# Substitutions in a minibinder against a Cicadellinae SHSP domain

The target is a small heat shock protein (SHSP) domain-containing protein from Cicadellinae, a group of leafhoppers.

Target sequence: MITRPELSHMASPSSNSSSSFVIDKDGLKLTLDVQQYRPEDLTVRVVDDFIIVEGKHEERSNTGGYVSLQFTRQFKIPTDIDREALKSHLSSDGILQIEAPKLQKLSPSEGRTIPITQTNRPALKKAE

Starting 63-residue minibinder: QPPSYYYTIDKYRIVIEENGKPYQVDFVREGNLPIRPIVPPDVTRAQFERALRIFREHYPHLQ

Co-folded model of the target and the binder:
């Protein structure tokens, strides 16, 4: 089951569906109901500033042919989220949960101290 | 003015094969805008209506 989109022409969004995308002071948390997809048919990737979740499901139609359902959902990652710390896990009941913390913010008044390595060699060669 | 689609872009592709000839309809949502279909010009009204029924059947919360 995939998140319900908003249909602004008639319906207000009614999302008791199992989808949420939350960004707060502690970080990012994304929850998707993907129970109709097998784990091997799901992928989670990070490309540029987006988390990309994809799934594919095939079934026989009632008329004897086949039907393929494919989804792609892209979630923009805010710049203050540590995308290198993204983690995902899938529950046995088909809930995909993706999380990441905020980047550690440096204080502007403190900055970052860069170490000084002493080479014990002169910088200037005599042949210059 | 930041659009609400900054955070989500969704695409749902329905591919139906009958009699060895497949056709597809995409349903796209950008942020909080309404879902809109993308229908190739060679897809008939009957084919679209079937794809829409399958879409609603498998994604009932997206209506």
């Amino acid at each position: 089951m995939i998140t319900r989109p908003e249909l602004s022409h008639m319906a207000s969004p009614s999302s008791n569906s199992s989808s949420s995308f939350v960004i707060d002071k502690d970080g990012l948390k994304l929850t998707l109901d993907v129970q109709q997809y097998r784990p091997e048919d799901l992928t989670v990737r990070v490309v540029d500033d987006f988390i990309i979740v994809e799934g594919k499901h095939e079934e026989r139609s009632n008329t004897g042919g086949y039907v393929s359902l494919q989804f792609t959902r892209q979630f923009k990652i805010p710049t203050d989220i540590d995308r290198e710390a993204l983690k995902s896990h899938l529950s046995s009941d088909g809930i995909l949960q993706i999380e990441a913390p905020k980047l550690q913010k440096l204080s502007p008044s403190e900055g970052r101290t860069i170490p000084i390595t002493q080479t014990n060699r002169p910088a200037l060669k005599k042949a210059e | 003015q930041p659009p609400s689609y900054y955070y989500t872009i969704d695409k749902y592709r329905i591919v139906i094969e009958e009699n060895g000839k497949p056709y597809q309809v995409d349903f796209v949502r950008e942020g909080n805008l309404p879902i809109r279909p993308i229908v190739p010009p060679d897809v008939t009204r009957a084919q679209f209506e079937r794809a829409l029924r399958i879409f609603r059947e498998h994604y009932p919360h997206l209506q």

The site centered on the target strand from Y66 to K76. Binder residues 7 to 17 paired with it through backbone hydrogen bonds, while a binder helix lay against target V67, L69 and E59. All structures and binding outcomes here were predicted in silico, not measured.

Each mutant was built on the best design so far and compared with it. Substitutions always refer to the binder.

## V15→I and E18→R

This mutant was predicted to bind better. On the pairing strand, I15 kept valine's backbone hydrogen bond to target S68 and added side-chain packing there. Loop residue E18 had no steady contact, whereas R18 grazed target S61, T63 and G65. The pose shifted and a few contacts disappeared, including a potentially repulsive one between binder R29 and target R73. Both substitutions were carried forward, their shares unresolved.

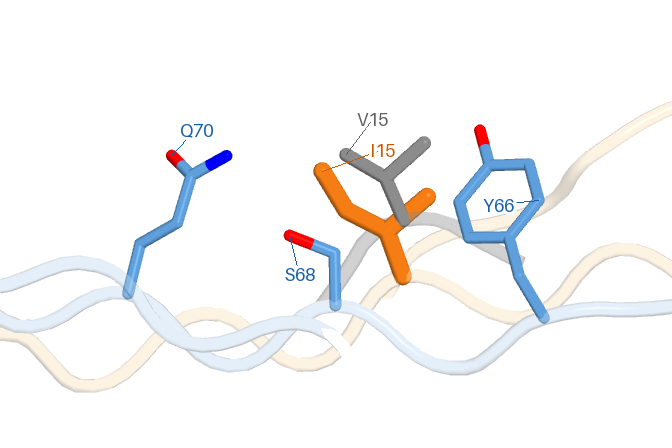
V15→I beside target Y66, S68 and Q70, with the old side chain gray, the new one orange and target residues blue. These views use one predicted model apiece and draw its polar contacts as dashes; the text goes by what most predictions agree on, which may be fewer bonds.

## Y59→V

Predicted binding was worse. Y59, in the loop after the helix, had hydrogen-bonded to target Y37. Valine, short and without a hydroxyl, only brushed target Q36 in a shifted pose. The lost bond was a plausible cause, and tyrosine stayed.

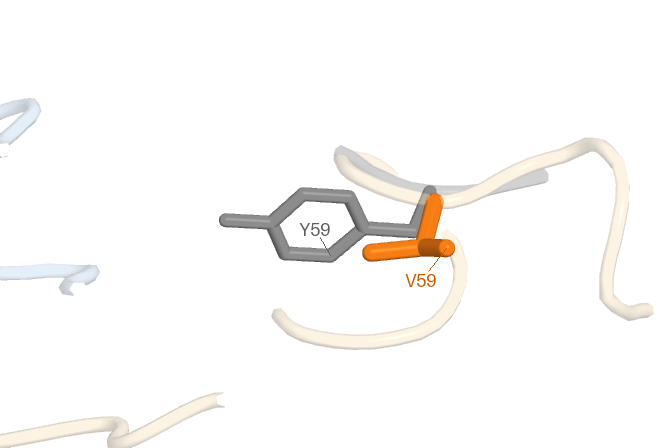
Y59→V, with the old binder laid onto the new pose and no target residue near enough to draw.

## I15→V and R18→D

The pair was predicted to bind worse and was dropped. V15 retained both the backbone bond and the packing with target S68, but D18 lost arginine's light contacts around target T63, and the pose moved. A short acidic side chain may have lacked the necessary reach, though the smaller residue at 15 could also have mattered.

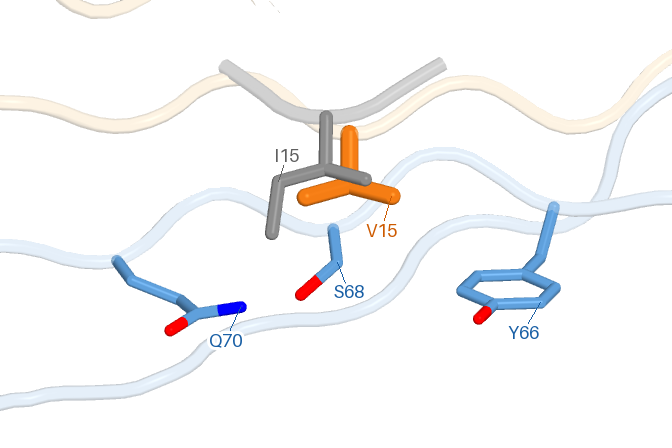
I15→V with target Y66, S68 and Q70.

## Y5→W and I15→V

This combination was predicted to bind worse. Loop residue Y5 had skimmed target K76, while W5 packed against target I23 in an altered pose. V15 made the same contacts as isoleucine. The contacts did not explain the decline, and neither substitution was kept.

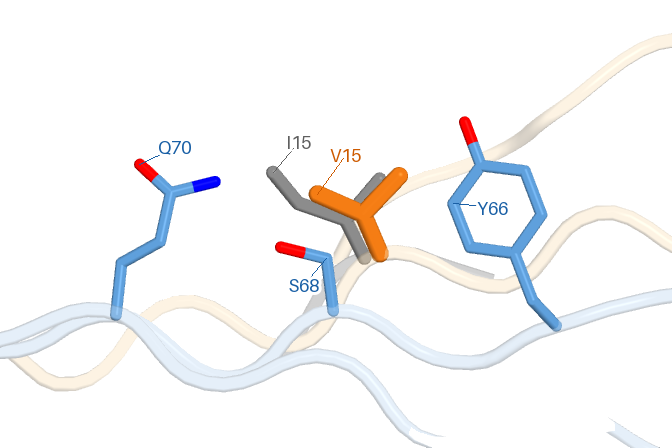
I15→V alongside target Y66, S68 and Q70.

## Y6→L and D10→Q

The mutant was predicted to bind worse and was discarded. L6 lost tyrosine's faint contact with target K76. On the strand, neutral Q10 still lay against target R73 but could not form aspartate's salt bridge. That loss may have outweighed the new packing on target L7 and M10 that came with a shifted pose.

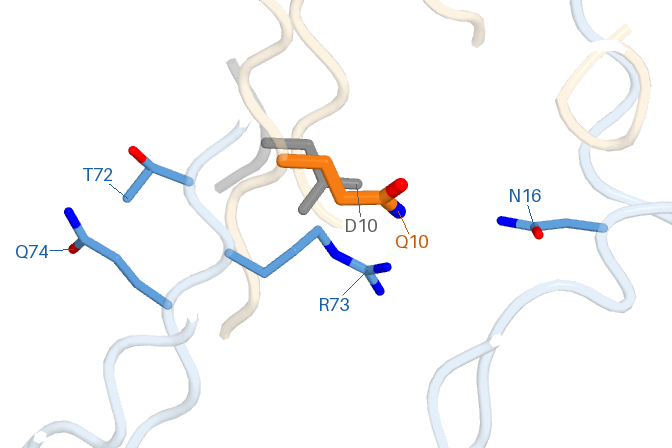
D10→Q near target N16, T72, R73 and Q74.

## T8→S

Predicted binding improved, and S8 was adopted. Like threonine, serine packed on target F75, and it added a hydrogen bond to target R73. The pose shifted, and binder Y7 lost its backbone bond to target K76. Removing threonine's methyl group may have let the strand settle more comfortably.

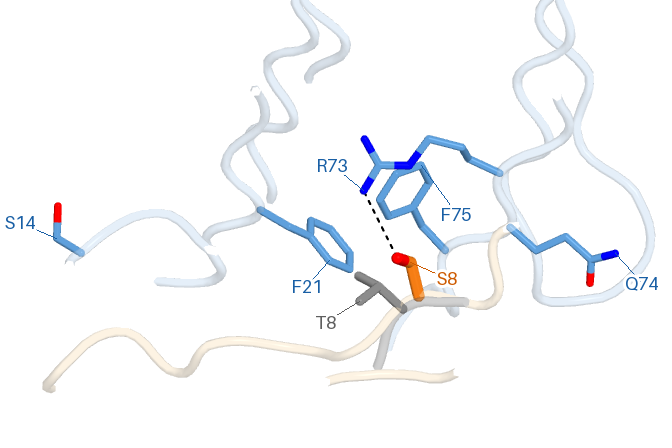
T8→S among target F21, R73, Q74 and F75.

## R13→E and R29→H

Predicted binding was essentially unchanged, so the best design so far stood. E13 kept the backbone bond to target Q70 but lost arginine's packing on it. On the second binder strand, H29 gave up a hydrogen bond to the backbone of target N16, only grazing it and S15. Neither arginine appeared essential.

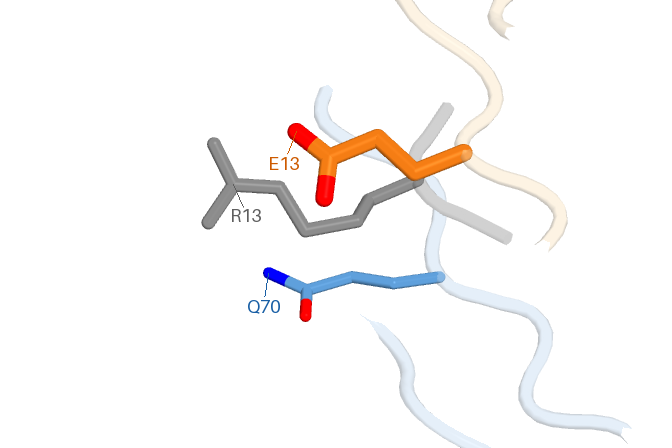
R13→E opposite target Q70.

## Y5→R and Y12→F

The mutant was predicted to bind about as well and was not retained. Position 5 traded a faint contact with target S14 for faint ones with target F21 and I23. F12 packed on target F71 as tyrosine had, suggesting that the ring mattered more than the hydroxyl. The pose shifted, and the bond from binder S8 to target R73 disappeared.

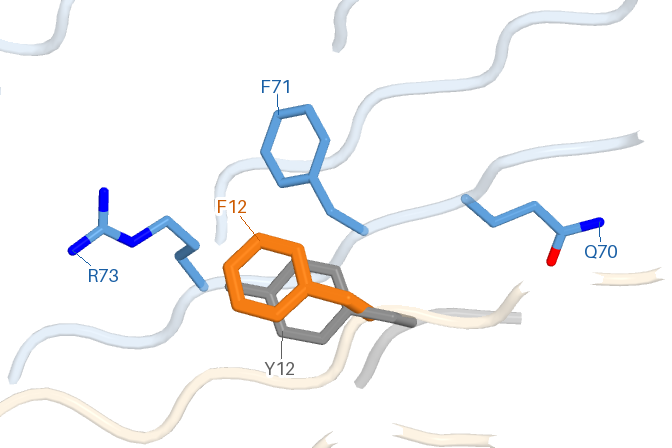
Y12→F with target Q70, F71 and R73.

## I9→M and I14→A

Together these strand substitutions were predicted to bind worse and were dropped. M9 preserved the backbone bond to target Q74. I14 had packed on target L69, but alanine scarcely reached it. Binder I54 picked up contact with that leucine, while S8 lost its bond to target R73. Reduced hydrophobic cover at 14 was a likely, though not isolated, cause.

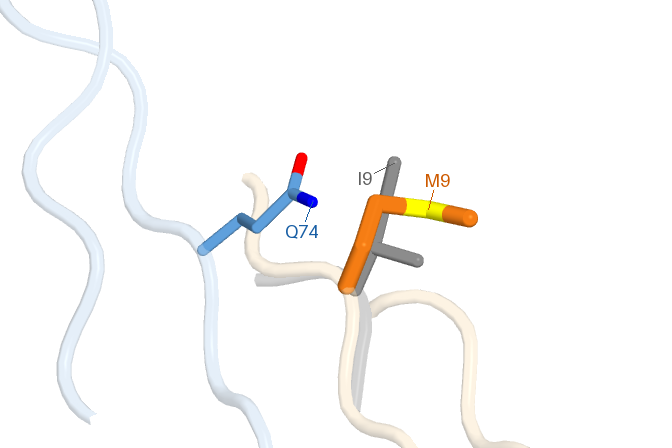
I9→M opposite target Q74.

## R13→L and I15→V

The prediction was for worse binding. L13 reproduced arginine's backbone bond and packing with target Q70, whereas V15 kept its backbone bond to target S68 but lost the packing. Every mutant that restored valine had fared worse, which pointed toward isoleucine, although each carried a second substitution. R13 and I15 stayed.

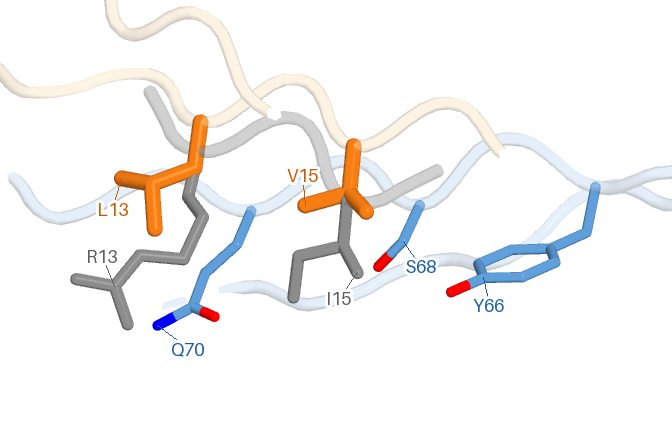
I15→V and R13→L along target Y66, S68 and Q70.

## P3→L and Y6→P

This mutant was predicted to bind better, and both loop substitutions were carried forward. L3 lost proline's slight contact with target I23. Y6 had by now been packing on target F21 and I23, while P6 packed on F21 alone. Binder Y7 regained its backbone bond to target K76 and packed against it, suggesting that proline's rigidity helped position the start of the strand. The gain came despite loss of the bond from binder S8 to target R73.

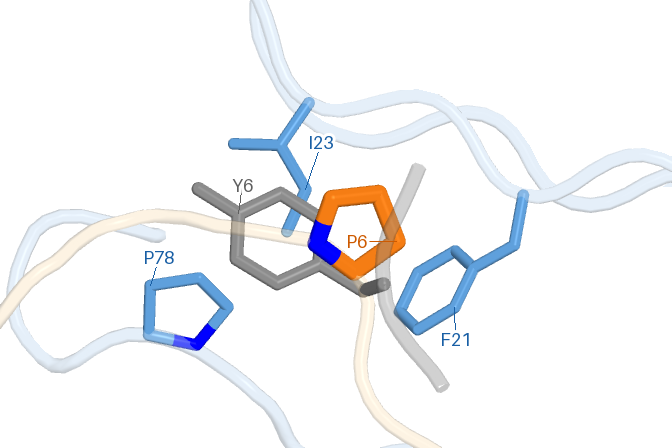
Y6→P near target F21, I23 and P78.

## P6→Y and E17→L

Predicted binding became worse, so neither was kept. Y6 packed on target F75 as well as F21 in a shifted pose, and L17 retained glutamate's backbone bond and packing with target Y66. The contacts offered no clear explanation, though losing proline's constraint may have contributed.

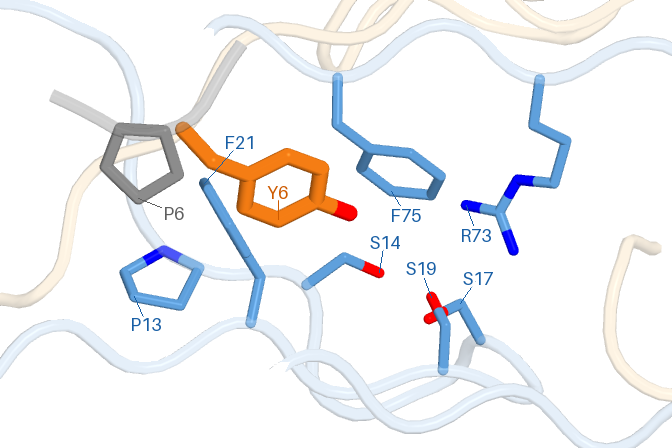
P6→Y near target F21, R73 and F75, with the old binder laid onto the new pose.

## P6→R

This single substitution was predicted to bind far worse. Arginine made no steady contact where proline had packed on target F21. Binder Y5 took up packing on F21, but Y7 lost both its bond and its packing with target K76. A flexible, charged residue apparently could not hold this end of the strand in place, and P6 remained.

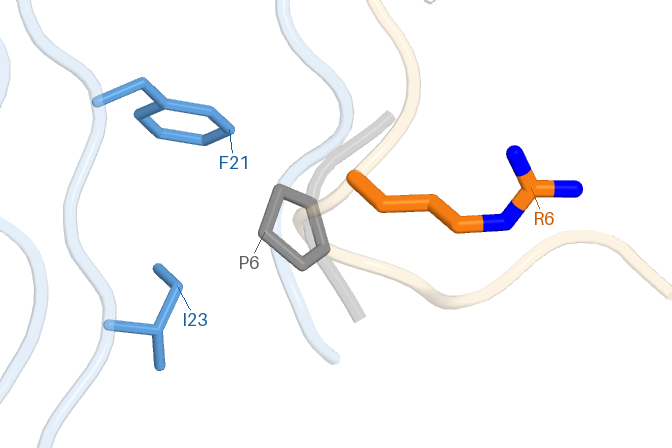
P6→R beside target F21 and I23.

## A46→R and H58→R

The two helix substitutions left predicted binding about the same and were not adopted. Position 46 had no steady contact either way. H58 had hydrogen-bonded to target E59 and, through a backbone bond, to Q36. R58 replaced these with a salt bridge to E59 and still packed on target L69. Binder H61 lost its bond to target S18, so gains and losses may have cancelled.

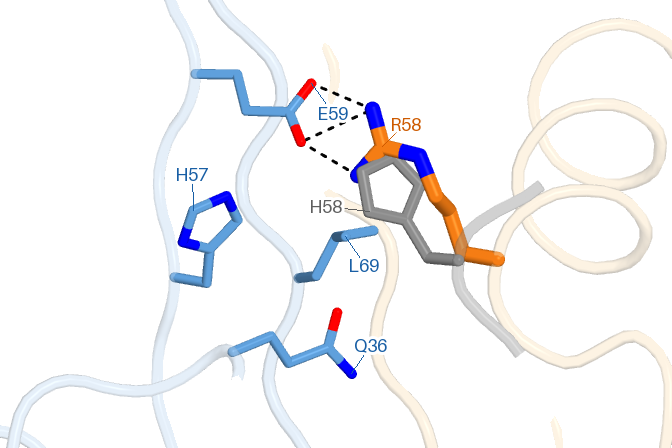
H58→R among target Q36, H57, E59 and L69.

## I14→K

The mutant was predicted to bind far worse, and the complex could no longer be modelled with confidence. I14 had packed on target L69, where burying a lysine charge would probably be costly. Isoleucine was retained.

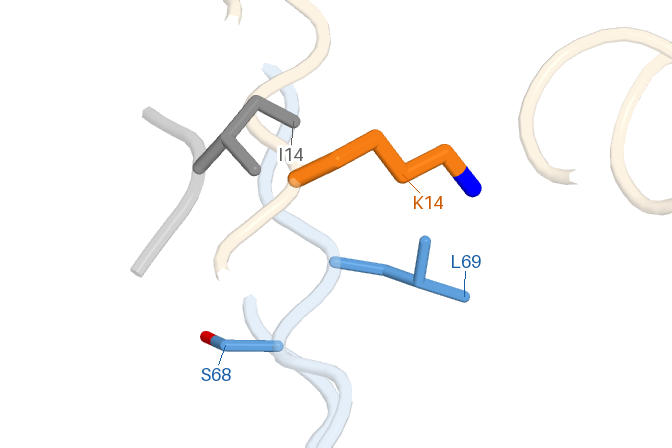
I14→K next to target S68 and L69.

## S8→R and K11→A

This pair was predicted to bind far worse and was rejected. A11 kept the backbone bond to target T72. R8 packed on target F75 as serine had, but brought a positive charge close to target R73. Repulsion was the likeliest explanation, and new packing between binder Y7 and target F50 did not compensate.

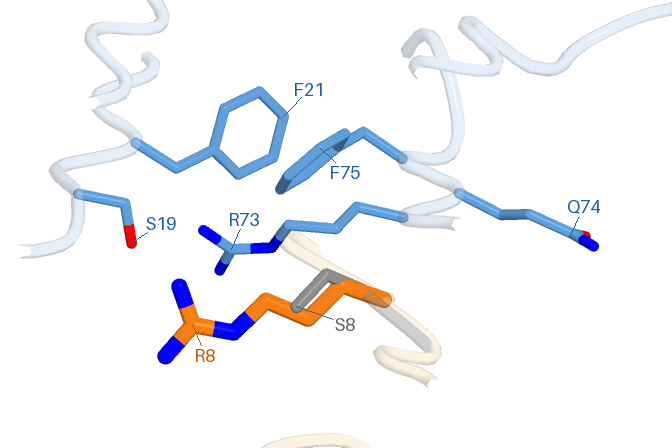
S8→R among target F21, R73, Q74 and F75.

## K11→N and H58→R

Predicted binding hardly changed, and the best design so far was kept. N11 maintained the backbone bond to target T72, suggesting that lysine's side chain was dispensable. R58 again exchanged histidine's hydrogen bonds for a salt bridge with target E59 while packing on target L69.

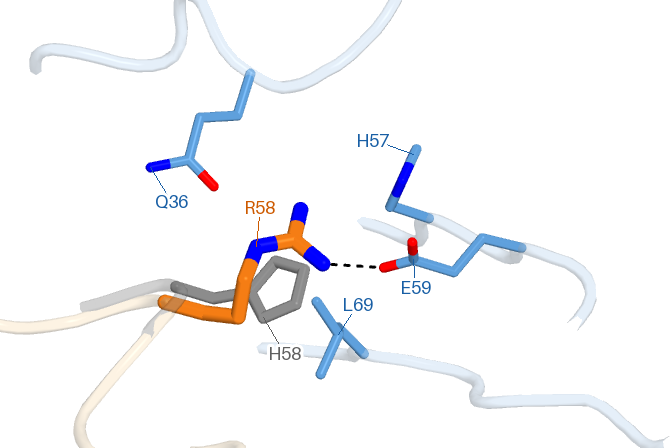
H58→R with target Q36, H57, E59 and L69.

## The final design

The best design overall carried P3→L, Y6→P, T8→S, V15→I and E18→R. It was predicted to bind far better than the start, with a confidently modelled interface.

Final sequence: QPLSYPYSIDKYRIIIERNGKPYQVDFVREGNLPIRPIVPPDVTRAQFERALRIFREHYPHLQ

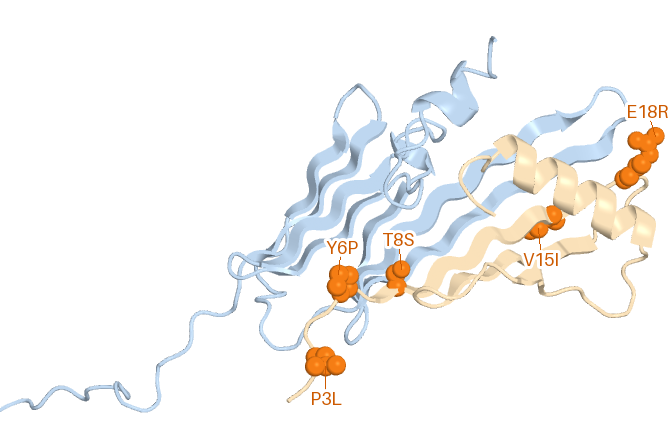
The final complex, with the target pale blue, the binder pale orange and side chains that differ from the start as orange spheres.

## What the target wants from a binder

The predictions favor a binder strand whose residues 7, 9, 11, 13, 15 and 17 pair through the backbone with target K76, Q74, T72, Q70, S68 and Y66. Positions 11 and 13 tolerated some side-chain changes, while isoleucine seemed preferable to valine at 15.

The intervening side chains appear to need a closer match: small serine at 8 against target F75, an acid at 10 for target R73, an aromatic ring at 12 on target F71, and a bulky hydrophobic residue at 14 on target L69.

Around the strand, the predictions favor proline at 6 on target F21, tyrosine at 59 bonding to target Y37 and, less certainly, arginine at 18 against target T63. Binder I54 covers target V67, and either histidine or arginine at 58 can engage target E59 and L69.

Above all, the predictions argue against positive charge at binder positions 6, 8 and 14. Shrinking residue 14 or 59, or removing the acid at 10, also accompanied worse predicted binding.